# A nanobody against a MerR family regulator from Priestia

An arginine stands out among the aromatic side chains at this site on a MerR family transcriptional regulator from Priestia, offering a binder a positive charge beside largely nonpolar surface. All structures and binding changes described here are computed predictions, not observations.

Target sequence: MNTVNQFIDVSYHREKDGFEERKKVAKSIMDKELYEQFYPSEKFVYGDSYASVPNDLQLYVQQYDGGQEEVEVIAEFTNHLVIKDENVDDQTHDIIKVSLRKEENKWVVYSIEE

Starting nanobody: AVQLQASGGGFVQPGGSLRLSCAASGFISGIDMTGWFRQAPGKEREFVSAILSTGALTYYADSVKGRFTISRDNSKNTVYLQMNSLRAEDTATYYCAATNSYESTYDDPDLYNYWGQGTQVTVSS

In silico complex, binder last:
């Protein structure tokens, strides 16, 4: 549960300020293949006027008894997009399925479905 | 990885219309903007149009304003370029591109991380 919260908070928070720190956290909780899908280039940047922030996160876990080595979680949240110099202030609603596997007593995100 | 597939090119007479499609597959959540660029033989690739992934903003090169319309269909992960009142100068290979970033330089090809194969548009009598 904490891993999915952290995943959404760092991987769907897209703005220039704090980007490298959020990217570093994302790398630590995602498998390599998924990480490279989110961060395909070292020269990835956002302009000063752009921010997309996830809010109102709701998590739904399917029949978890604590013994599984893999779990699927449904994450429902809003993305709040602001582009200041274009007067954009929009919200969109996302529902995604997050797949995690246990690696050495920690959960790692390895796949999402939209 | 994001994959982009451009289609809909062809031969058309001046004044005619074509509709290009750019279908995206793979990791779609990472796309912030999709654009169209074109390149005629011996020329540099030039910006045509772009749309935010939410649809909130659209952009057009001055040379196509009023004639081309970019749109998206969220249910199909597809961006369209409706090209009307085509002219010989619109003859080019048209490329769709996508990026997982945003800057005010939306017309700069270097902003775009993913590129589709081109589709040929030829406007000739």
């Amino acid at each position: 549960m904490n891993t999915v919260n952290q995943f959404i908070d760092v991987s769907y928070h897209r703005e220039k300020d704090g980007f490298e720190e959020r990217k570093k956290v994302a790398k630590s909780i995602m498998d390599k293949e998924l990480y490279e899908q989110f961060y395909p280039s070292e020269k990835f940047v956002y302009g000063d006027s752009y921010a997309s922030v996830p809010n109102d996160l709701q998590l739904y876990v399917q029949q978890y008894d604590g013994g599984q080595e893999e779990v699927e979680v449904i994450a429902e949240f809003t993305n709040h997009l602001v582009i200041k110099d274009e007067n954009v202030d929009d919200q969109t609603h996302d529902i995604i399925k997050v797949s995690l596997r246990k690696e050495e007593n920690k959960w790692v995100v390895y796949s999402i479905e939209e | 990885a994001v994959q982009l597939q451009a289609s809909g090119g062809g031969f058309v007479q001046p004044g005619g219309s074509l509709r290009l499609s750019c279908a995206a597959s793979g990791f779609i959540s990472g796309i912030d903007m999709t654009g169209w660029f074109r390149q005629a033989p011996g020329k540099e690739r030039e910006f045509v149009s772009a749309i935010l992934s939410t649809g909130a903003l659209t952009y057009y090169a001055d040379s196509v304003k009023g004639r081309f319309t970019i749109s998206r269909d969220n249910s199909k992960n597809t961006v369209y370029l409706q090209m009307n009142s085509l002219r010989a100068e619109d003859t080019a290979t048209y490329y769709c591109a996508a990026t997982n970033s945003y800057e005010s330089t939306y017309d700069d090809p270097d902003l775009y991380n993913y590129w589709g194969q081109g589709t040929q548009v030829t406007v000739s009598s």

Numbering is sequential along each chain, not by an antibody scheme. In the starting binder, CDR1 reaches target Arg14 and Phe38, CDR2 lies against target Glu86 and Val88, and CDR3 follows the target from Pego40 to Tyr50. Each design is made from the best design so far and compared with it.

## CDR1 and the surface around target Arg14

With F27N/D32E, affinity for the target will probably decrease. Binder Phe27 originally rests against target Gln37, Phe38 and Ile112, while binder Asp32 forms a salt bridge with target Arg14. The variant cannot be placed reliably. Losing the aromatic ring is a plausible cost, but this design alone does not separate the edits.

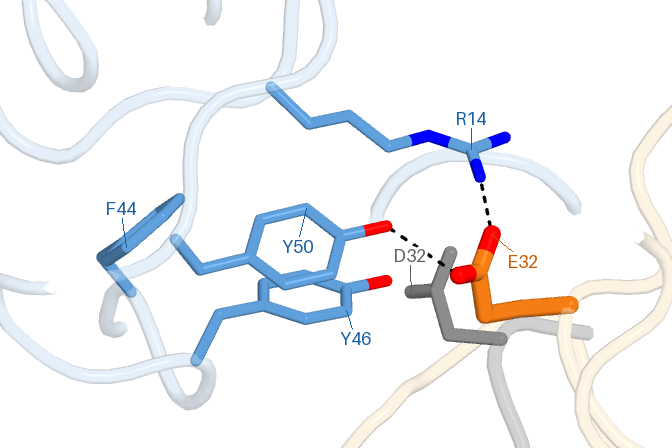
D32E beside target Arg14, Tyr46 and Tyr50, with the old side chain gray, the new one orange and target residues blue. Only one of the repeated predictions is pictured each time, with dashes for its possible hydrogen bonds; some don't hold up in repeat predictions, and the text doesn't count them.

D32E alone has a neutral influence on predicted binding and is not kept. The longer acid retains the salt bridge to target Arg14 and the hydrogen bond to Tyr50, but drops the one to Tyr46. This tolerance points to F27N as the likely liability in the previous design.

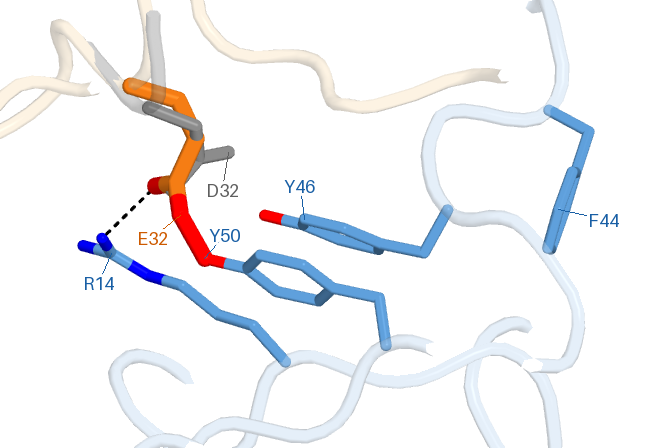
D32E with target Arg14, Phe44, Tyr46 and Tyr50.

Here S29T/G30S/D32P/E103T is examined, and predicted binding is diminished. Beforehand, binder Ser29 hydrogen-bonds to target Arg14 and Glu114, Gly30 grazes target Arg14, and Glu103 meets target Val45. No dependable pose emerges. Proline cannot make the polar contacts of binder Asp32 and may distort the loop, though any of the edits could contribute.

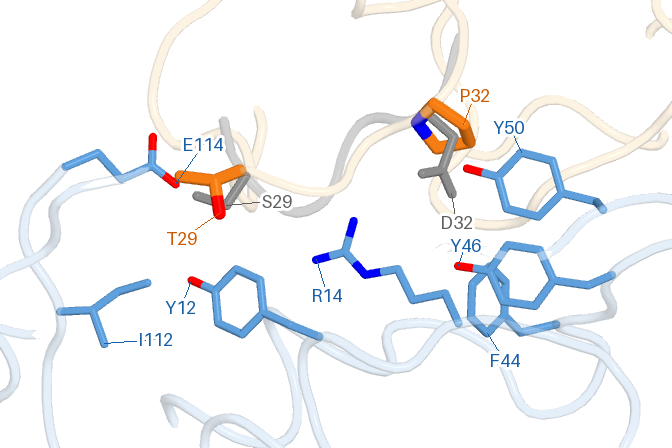
S29T and D32P, laid onto the earlier pose, near target Arg14, Tyr46, Tyr50 and Glu114.

## The aromatic surface facing CDR1 and CDR3

What F27W/S101W produces is essentially unaltered predicted binding, so neither edit is kept. Binder Trp27 trades target Gln37 for Tyr12 and Glu114, hydrogen-bonding to the tyrosine, and binder Trp101 adds packing against target Tyr46. A backbone bond to target Arg14 shifts from binder Ser29 to Gly30, while hydrogen bonds to target Tyr46 and Gly47 disappear. The gains and losses may cancel.

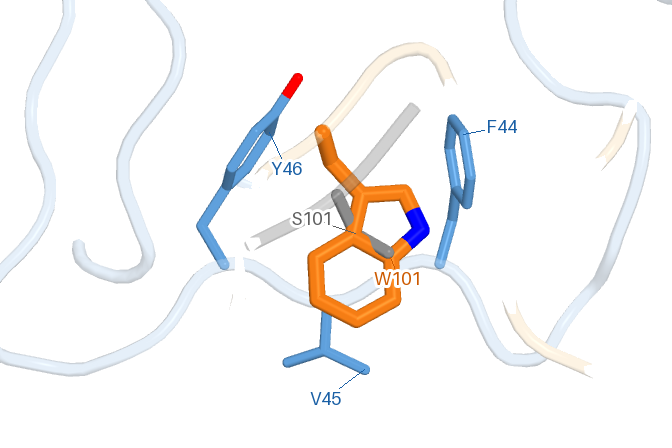
S101W beside target Phe44, Val45 and Tyr46.

In the event of L52W/S101V, affinity will probably fall. Binder Leu52 only brushes target Leu81 and Ile83, and binder Ser101 lies against target Phe44 and Val45. The new arrangement is uncertain. A bulky indole or a branched valine may fit poorly, but no contacts confirm this.

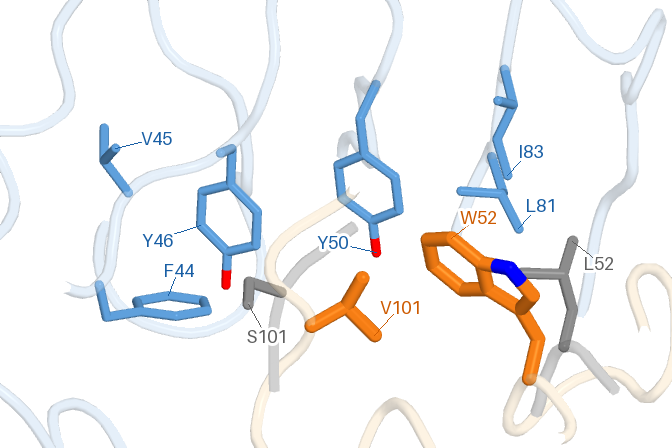
L52W and S101V among target Phe44, Val45, Leu81 and Ile83.

F27T/Y102L is predicted to disfavor binding. Binder Tyr102 normally sits against target Tyr50 and Ile83, with its backbone bonded to that of target Gly47. The edits remove aromatic rings from separate patches, which may explain why the variant finds no convincing position.

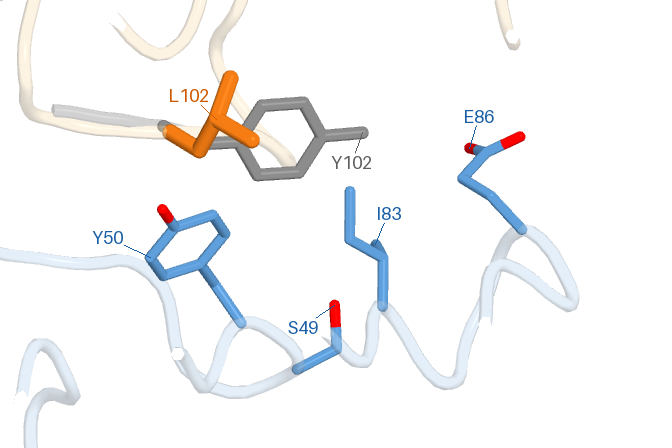
Y102L with target Ser49, Tyr50, Ile83 and Glu86.

## CDR1 and the target's C-terminal end

The next design carries F27W/I28E/S29L/T54I, which diminishes modelled binding. Its contacts cannot be assigned. Leucine lacks the hydroxyl that binder Ser29 offers target Glu114, and binder Glu28 could repel that same acid. Binder Thr54 had only marginal contact with target Leu81, Asp90 and Thr92. No single edit can be blamed.

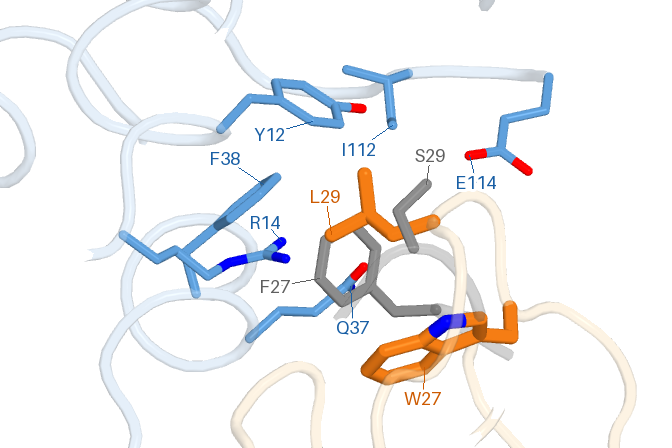
F27W and S29L near target Tyr12, Phe38, Ile112 and Glu114.

I28T/D32E/A56L/E103Y produces weaker predicted binding, with no trustworthy pose. Binder Ala56 and Glu103, previously against target Val88 and Val45 respectively, both grow larger, so crowding is possible. Since D32E is tolerated alone, the other edits or their combination are the likelier cause.

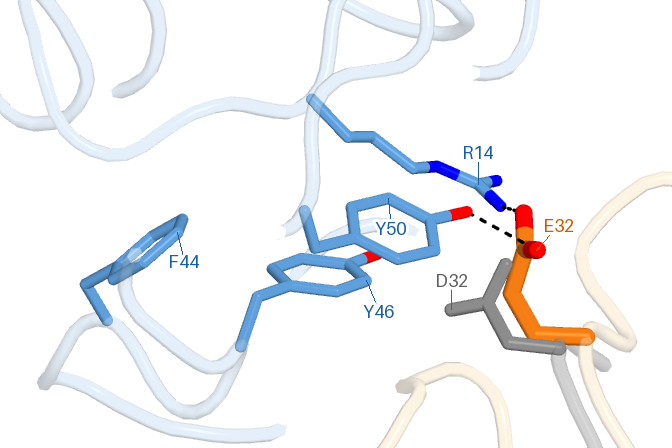
D32E amid target Arg14, Phe44, Tyr46 and Tyr50.

With I28T alone, affinity will probably stay put. Threonine, like isoleucine, scarcely reaches target Glu114. Neighboring binder Ser29 loses its backbone hydrogen bond to that residue at no evident cost.

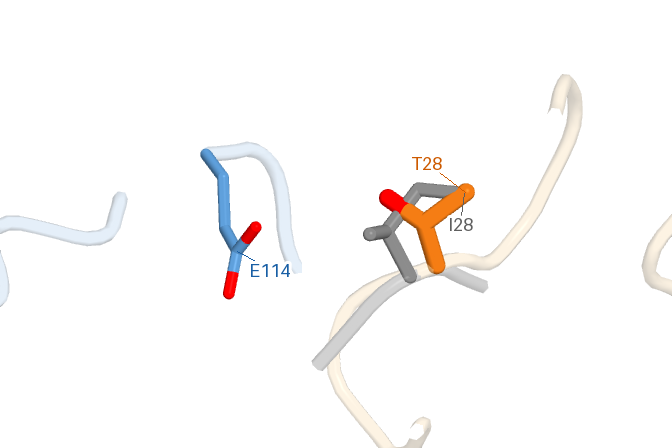
I28T beside target Glu114.

I28V has a neutral influence on computed binding. The shorter side chain keeps the same glancing contact with target Glu114, suggesting that binder position 28 contributes little. The starting nanobody remains the best design so far.

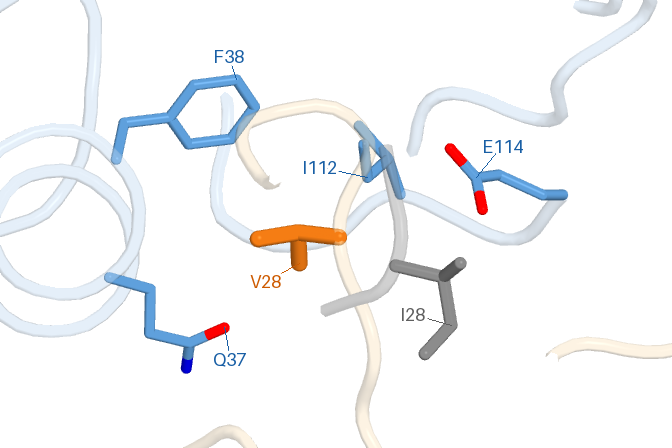
I28V with target Gln37, Phe38, Ile112 and Glu114.

Here S29F/D32E is examined, and predicted binding is enhanced. Binder Phe29 gives up the serine's hydrogen bonds and lies across target Ile112, Glu113 and Glu114. Binder Glu32 keeps the salt bridge to target Arg14 and the bond to Tyr50, and now packs against Tyr46. Binder Phe27 also reaches target Leu34.

Because D32E alone is neutral, the gain probably depends on the new ring, which can cover isoleucine and the nonpolar parts of the glutamates. Both edits are carried forward.

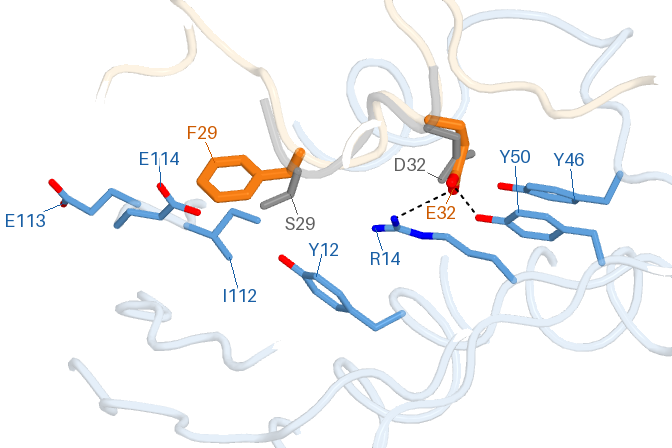
S29F and D32E with target Arg14, Tyr50, Ile112, Glu113 and Glu114.

## Contacts across the three loops

What E32R/T54D/A56M/N100L produces is far weaker predicted binding. The complex is too uncertain to read, but reversing the charge at binder position 32 could turn attraction to target Arg14 into repulsion. The other edits put an acid where threonine met target Leu81 and Thr92, add bulk near target Val88, and replace the asparagine against target Phe44.

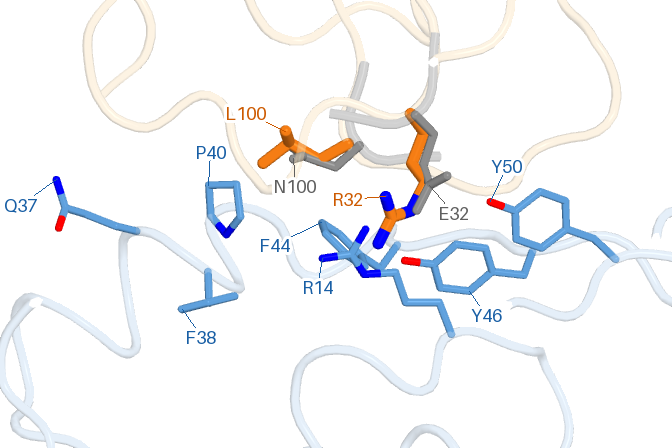
E32R and N100L, laid onto the earlier pose, near target Arg14, Phe44, Tyr46 and Tyr50.

With F27Y/G30V/Y102T/E103D, affinity will probably decrease. Binder Tyr27 retains only target Gln37, losing Leu34, Phe38 and Ile112. Binder Thr102 keeps target Tyr50 but loses Ile83 and the backbone bonds to Val45 and Gly47, while binder Asp103 hardly reaches target Val45. New contacts, including binder Val30 against target Gln37 and Phe38, apparently fail to compensate.

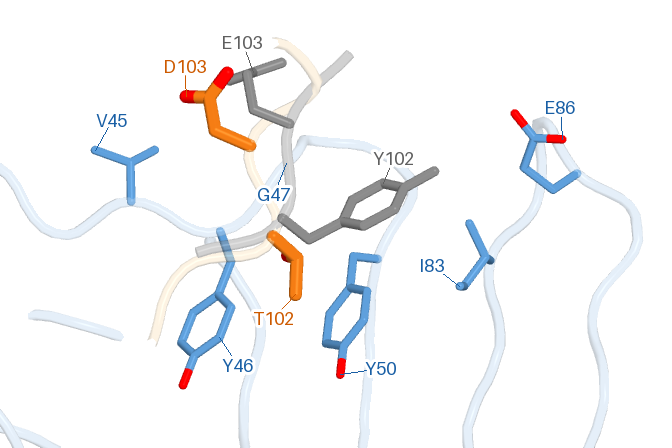
Y102T and E103D beside target Val45, Gly47, Tyr50 and Ile83.

F27H/E32L/T54L/L57M strongly disfavors binding in the prediction, and no reliable placement results. Leucine at binder position 32 can form neither the salt bridge to target Arg14 nor the hydrogen bond to Tyr50. Histidine is also a more polar partner for target Leu34 and Phe38. Either could matter, as could the CDR2 edits near target Leu81 and Val88.

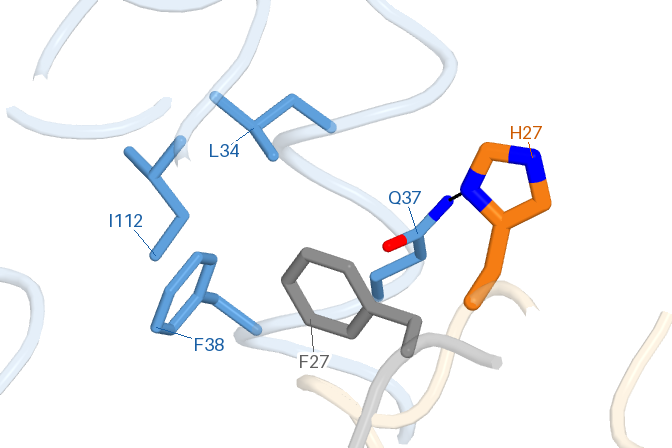
F27H with target Leu34, Gln37, Phe38 and Ile112.

Next comes F27I/F29R/L57Y/Y102M, which greatly diminishes predicted binding. The binder loses the rings facing target Phe38, Ile112 and Tyr50, and gains one where leucine met target Glu86 and Val88. Lost aromatic packing is a reasonable inference, although the new geometry is unresolved.

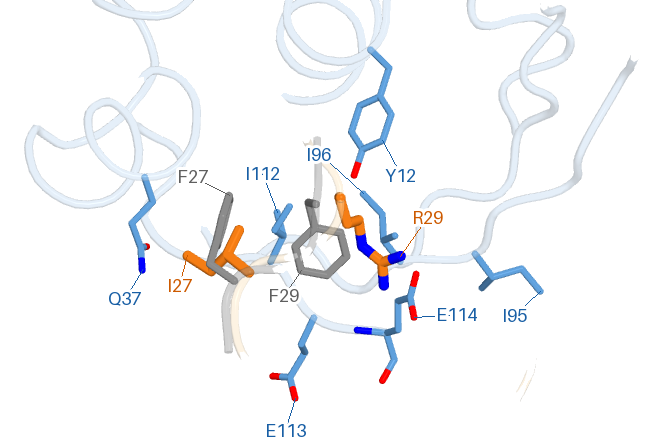
F27I and F29R, laid onto the earlier pose, near target Tyr12, Gln37, Ile112 and Glu114.

F27Y/Y102D produces weaker modelled binding and no settled pose. Aspartate puts a small, charged group where tyrosine covered target Tyr50 and Ile83, and a hydroxyl at binder position 27 may suit its mostly nonpolar surroundings poorly. S29F/D32E remains the best design so far.

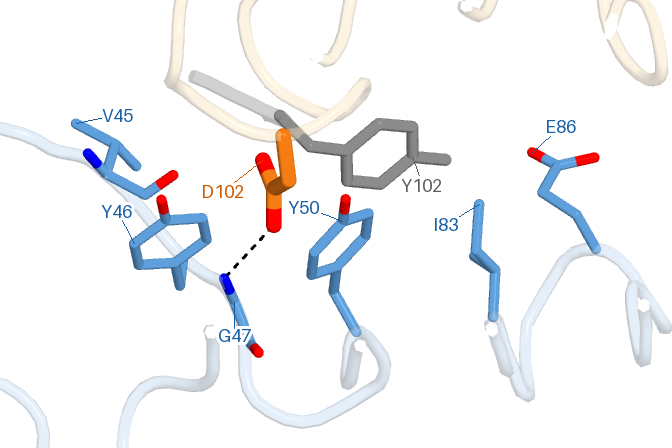
Y102D near target Val45, Gly47, Tyr50 and Ile83.

## CDR3 and the target loop around Phe44

In the event of N113F, affinity will probably increase. Binder Asn113 only skims target Ser41, whereas phenylalanine settles against Pro40, Ser41 and Phe44. Neighboring binder Tyr114 also gains contact with target Pro40. Proline and phenylalanine both pair well with aromatic rings, which likely explains the benefit of this single edit. It is carried forward.

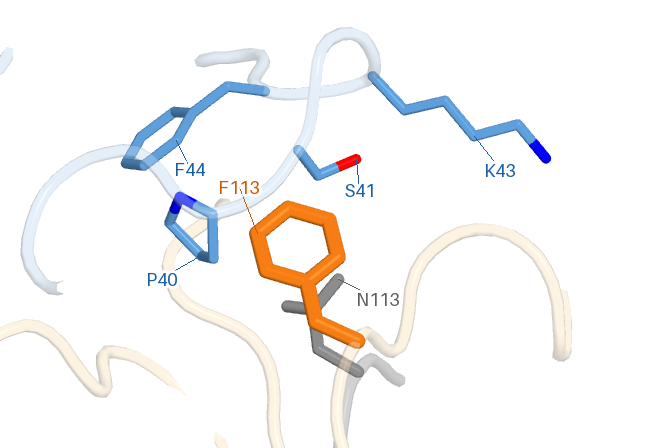
N113F with target Pro40, Ser41, Lys43 and Phe44.

E103G is expected to disfavor binding and is not kept. Binder Glu103 lightly touches target Val45 and Gly47; glycine keeps only the latter, while binder Ser101 gains packing against target Phe44. These small changes do not explain the result, though glycine might make CDR3 too flexible.

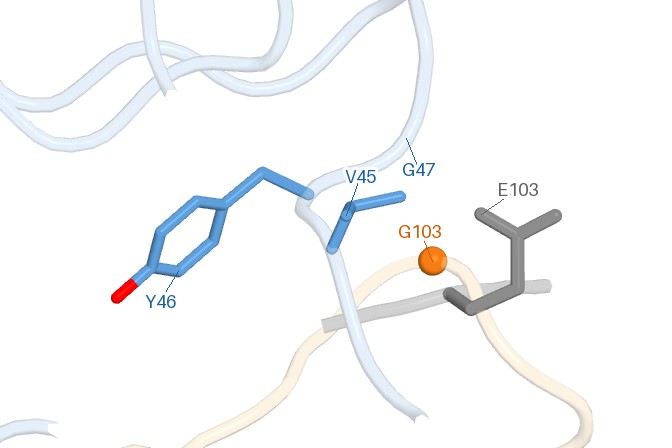
E103G beside target Val45, Tyr46 and Gly47.

Here G30M/E103Y/S104T/D110E is examined, and predicted binding is enhanced. Where glycine grazed target Arg14, binder Met30 packs against target Tyr12, Arg14 and Phe38. Binder Tyr103 hydrogen-bonds to the backbone of target Val45 and rests on Gly47. Binder Thr104 comes just within reach of target Ser49 and Asp85, as Glu110 does of target Lys43.

Elsewhere, binder Ala1 bonds to target Gln37 and binder Leu52 meets target Ile83, while binder Thr54 loses its packing against target Leu81. Binder Glu32 shifts its packing from target Tyr46 to Tyr50 and loses its salt bridge. The contacts at binder positions 30 and 103 plausibly outweigh the losses, but neither edit is isolated, and E103Y also appears in an earlier, poorer design. All four edits are kept.

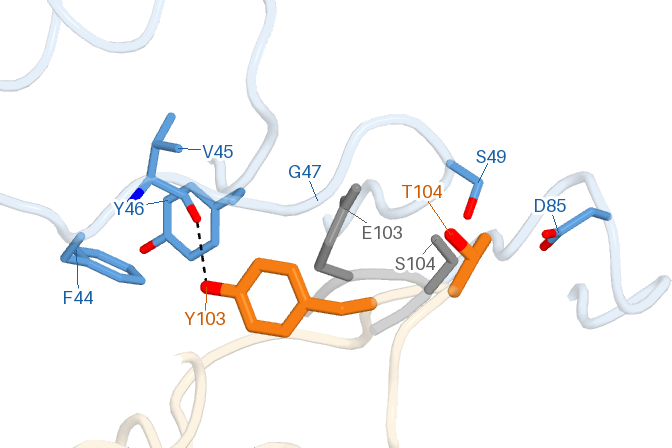
E103Y and S104T near target Val45, Gly47, Ser49 and Asp85.

## The whole interface

The best design overall carries S29F/G30M/D32E/E103Y/S104T/D110E/N113F. It is predicted to bind far better than the starting nanobody, with moderate confidence in the modelled interface.

Final sequence: AVQLQASGGGFVQPGGSLRLSCAASGFIFMIEMTGWFRQAPGKEREFVSAILSTGALTYYADSVKGRFTISRDNSKNTVYLQMNSLRAEDTATYYCAATNSYYTTYDDPELYFYWGQGTQVTVSS

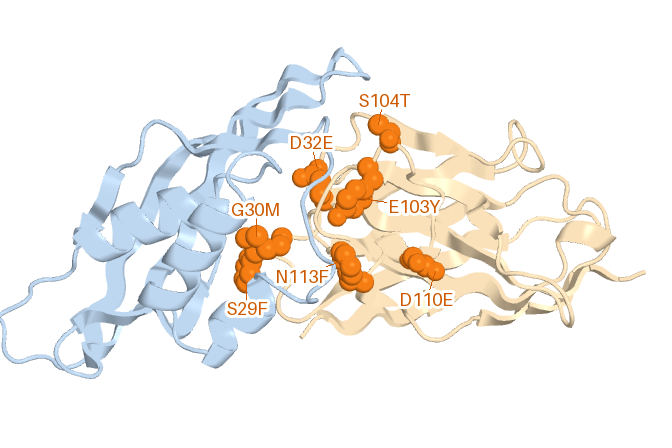
The final complex, with the target pale blue, the binder pale orange and side chains that differ from the start as orange spheres.

The predictions favor broad aromatic and nonpolar coverage. In CDR1, that means Phe27 against target Leu34, Phe38 and Ile112, and Phe29 along the target's C-terminal end. In CDR3, it means Tyr102 against target Tyr50 and Ile83, and Phe113 against target Ser41 and Phe44. Binder Met30 and Tyr103 extend this coverage, though their support comes from a combined change. CDR2 adds leucines against target Ile83 and Val88, and a hydrogen bond from Tyr59 to target Glu86.

An acid is favored at binder position 32, where the hydrogen bond to target Tyr50 persists even when the salt bridge to Arg14 goes. Binder position 28 tolerates valine or threonine. The predictions argue against glycine at 103 and, on evidence from combined edits only, against replacing Phe27 or Tyr102, or putting proline, leucine or arginine at 32.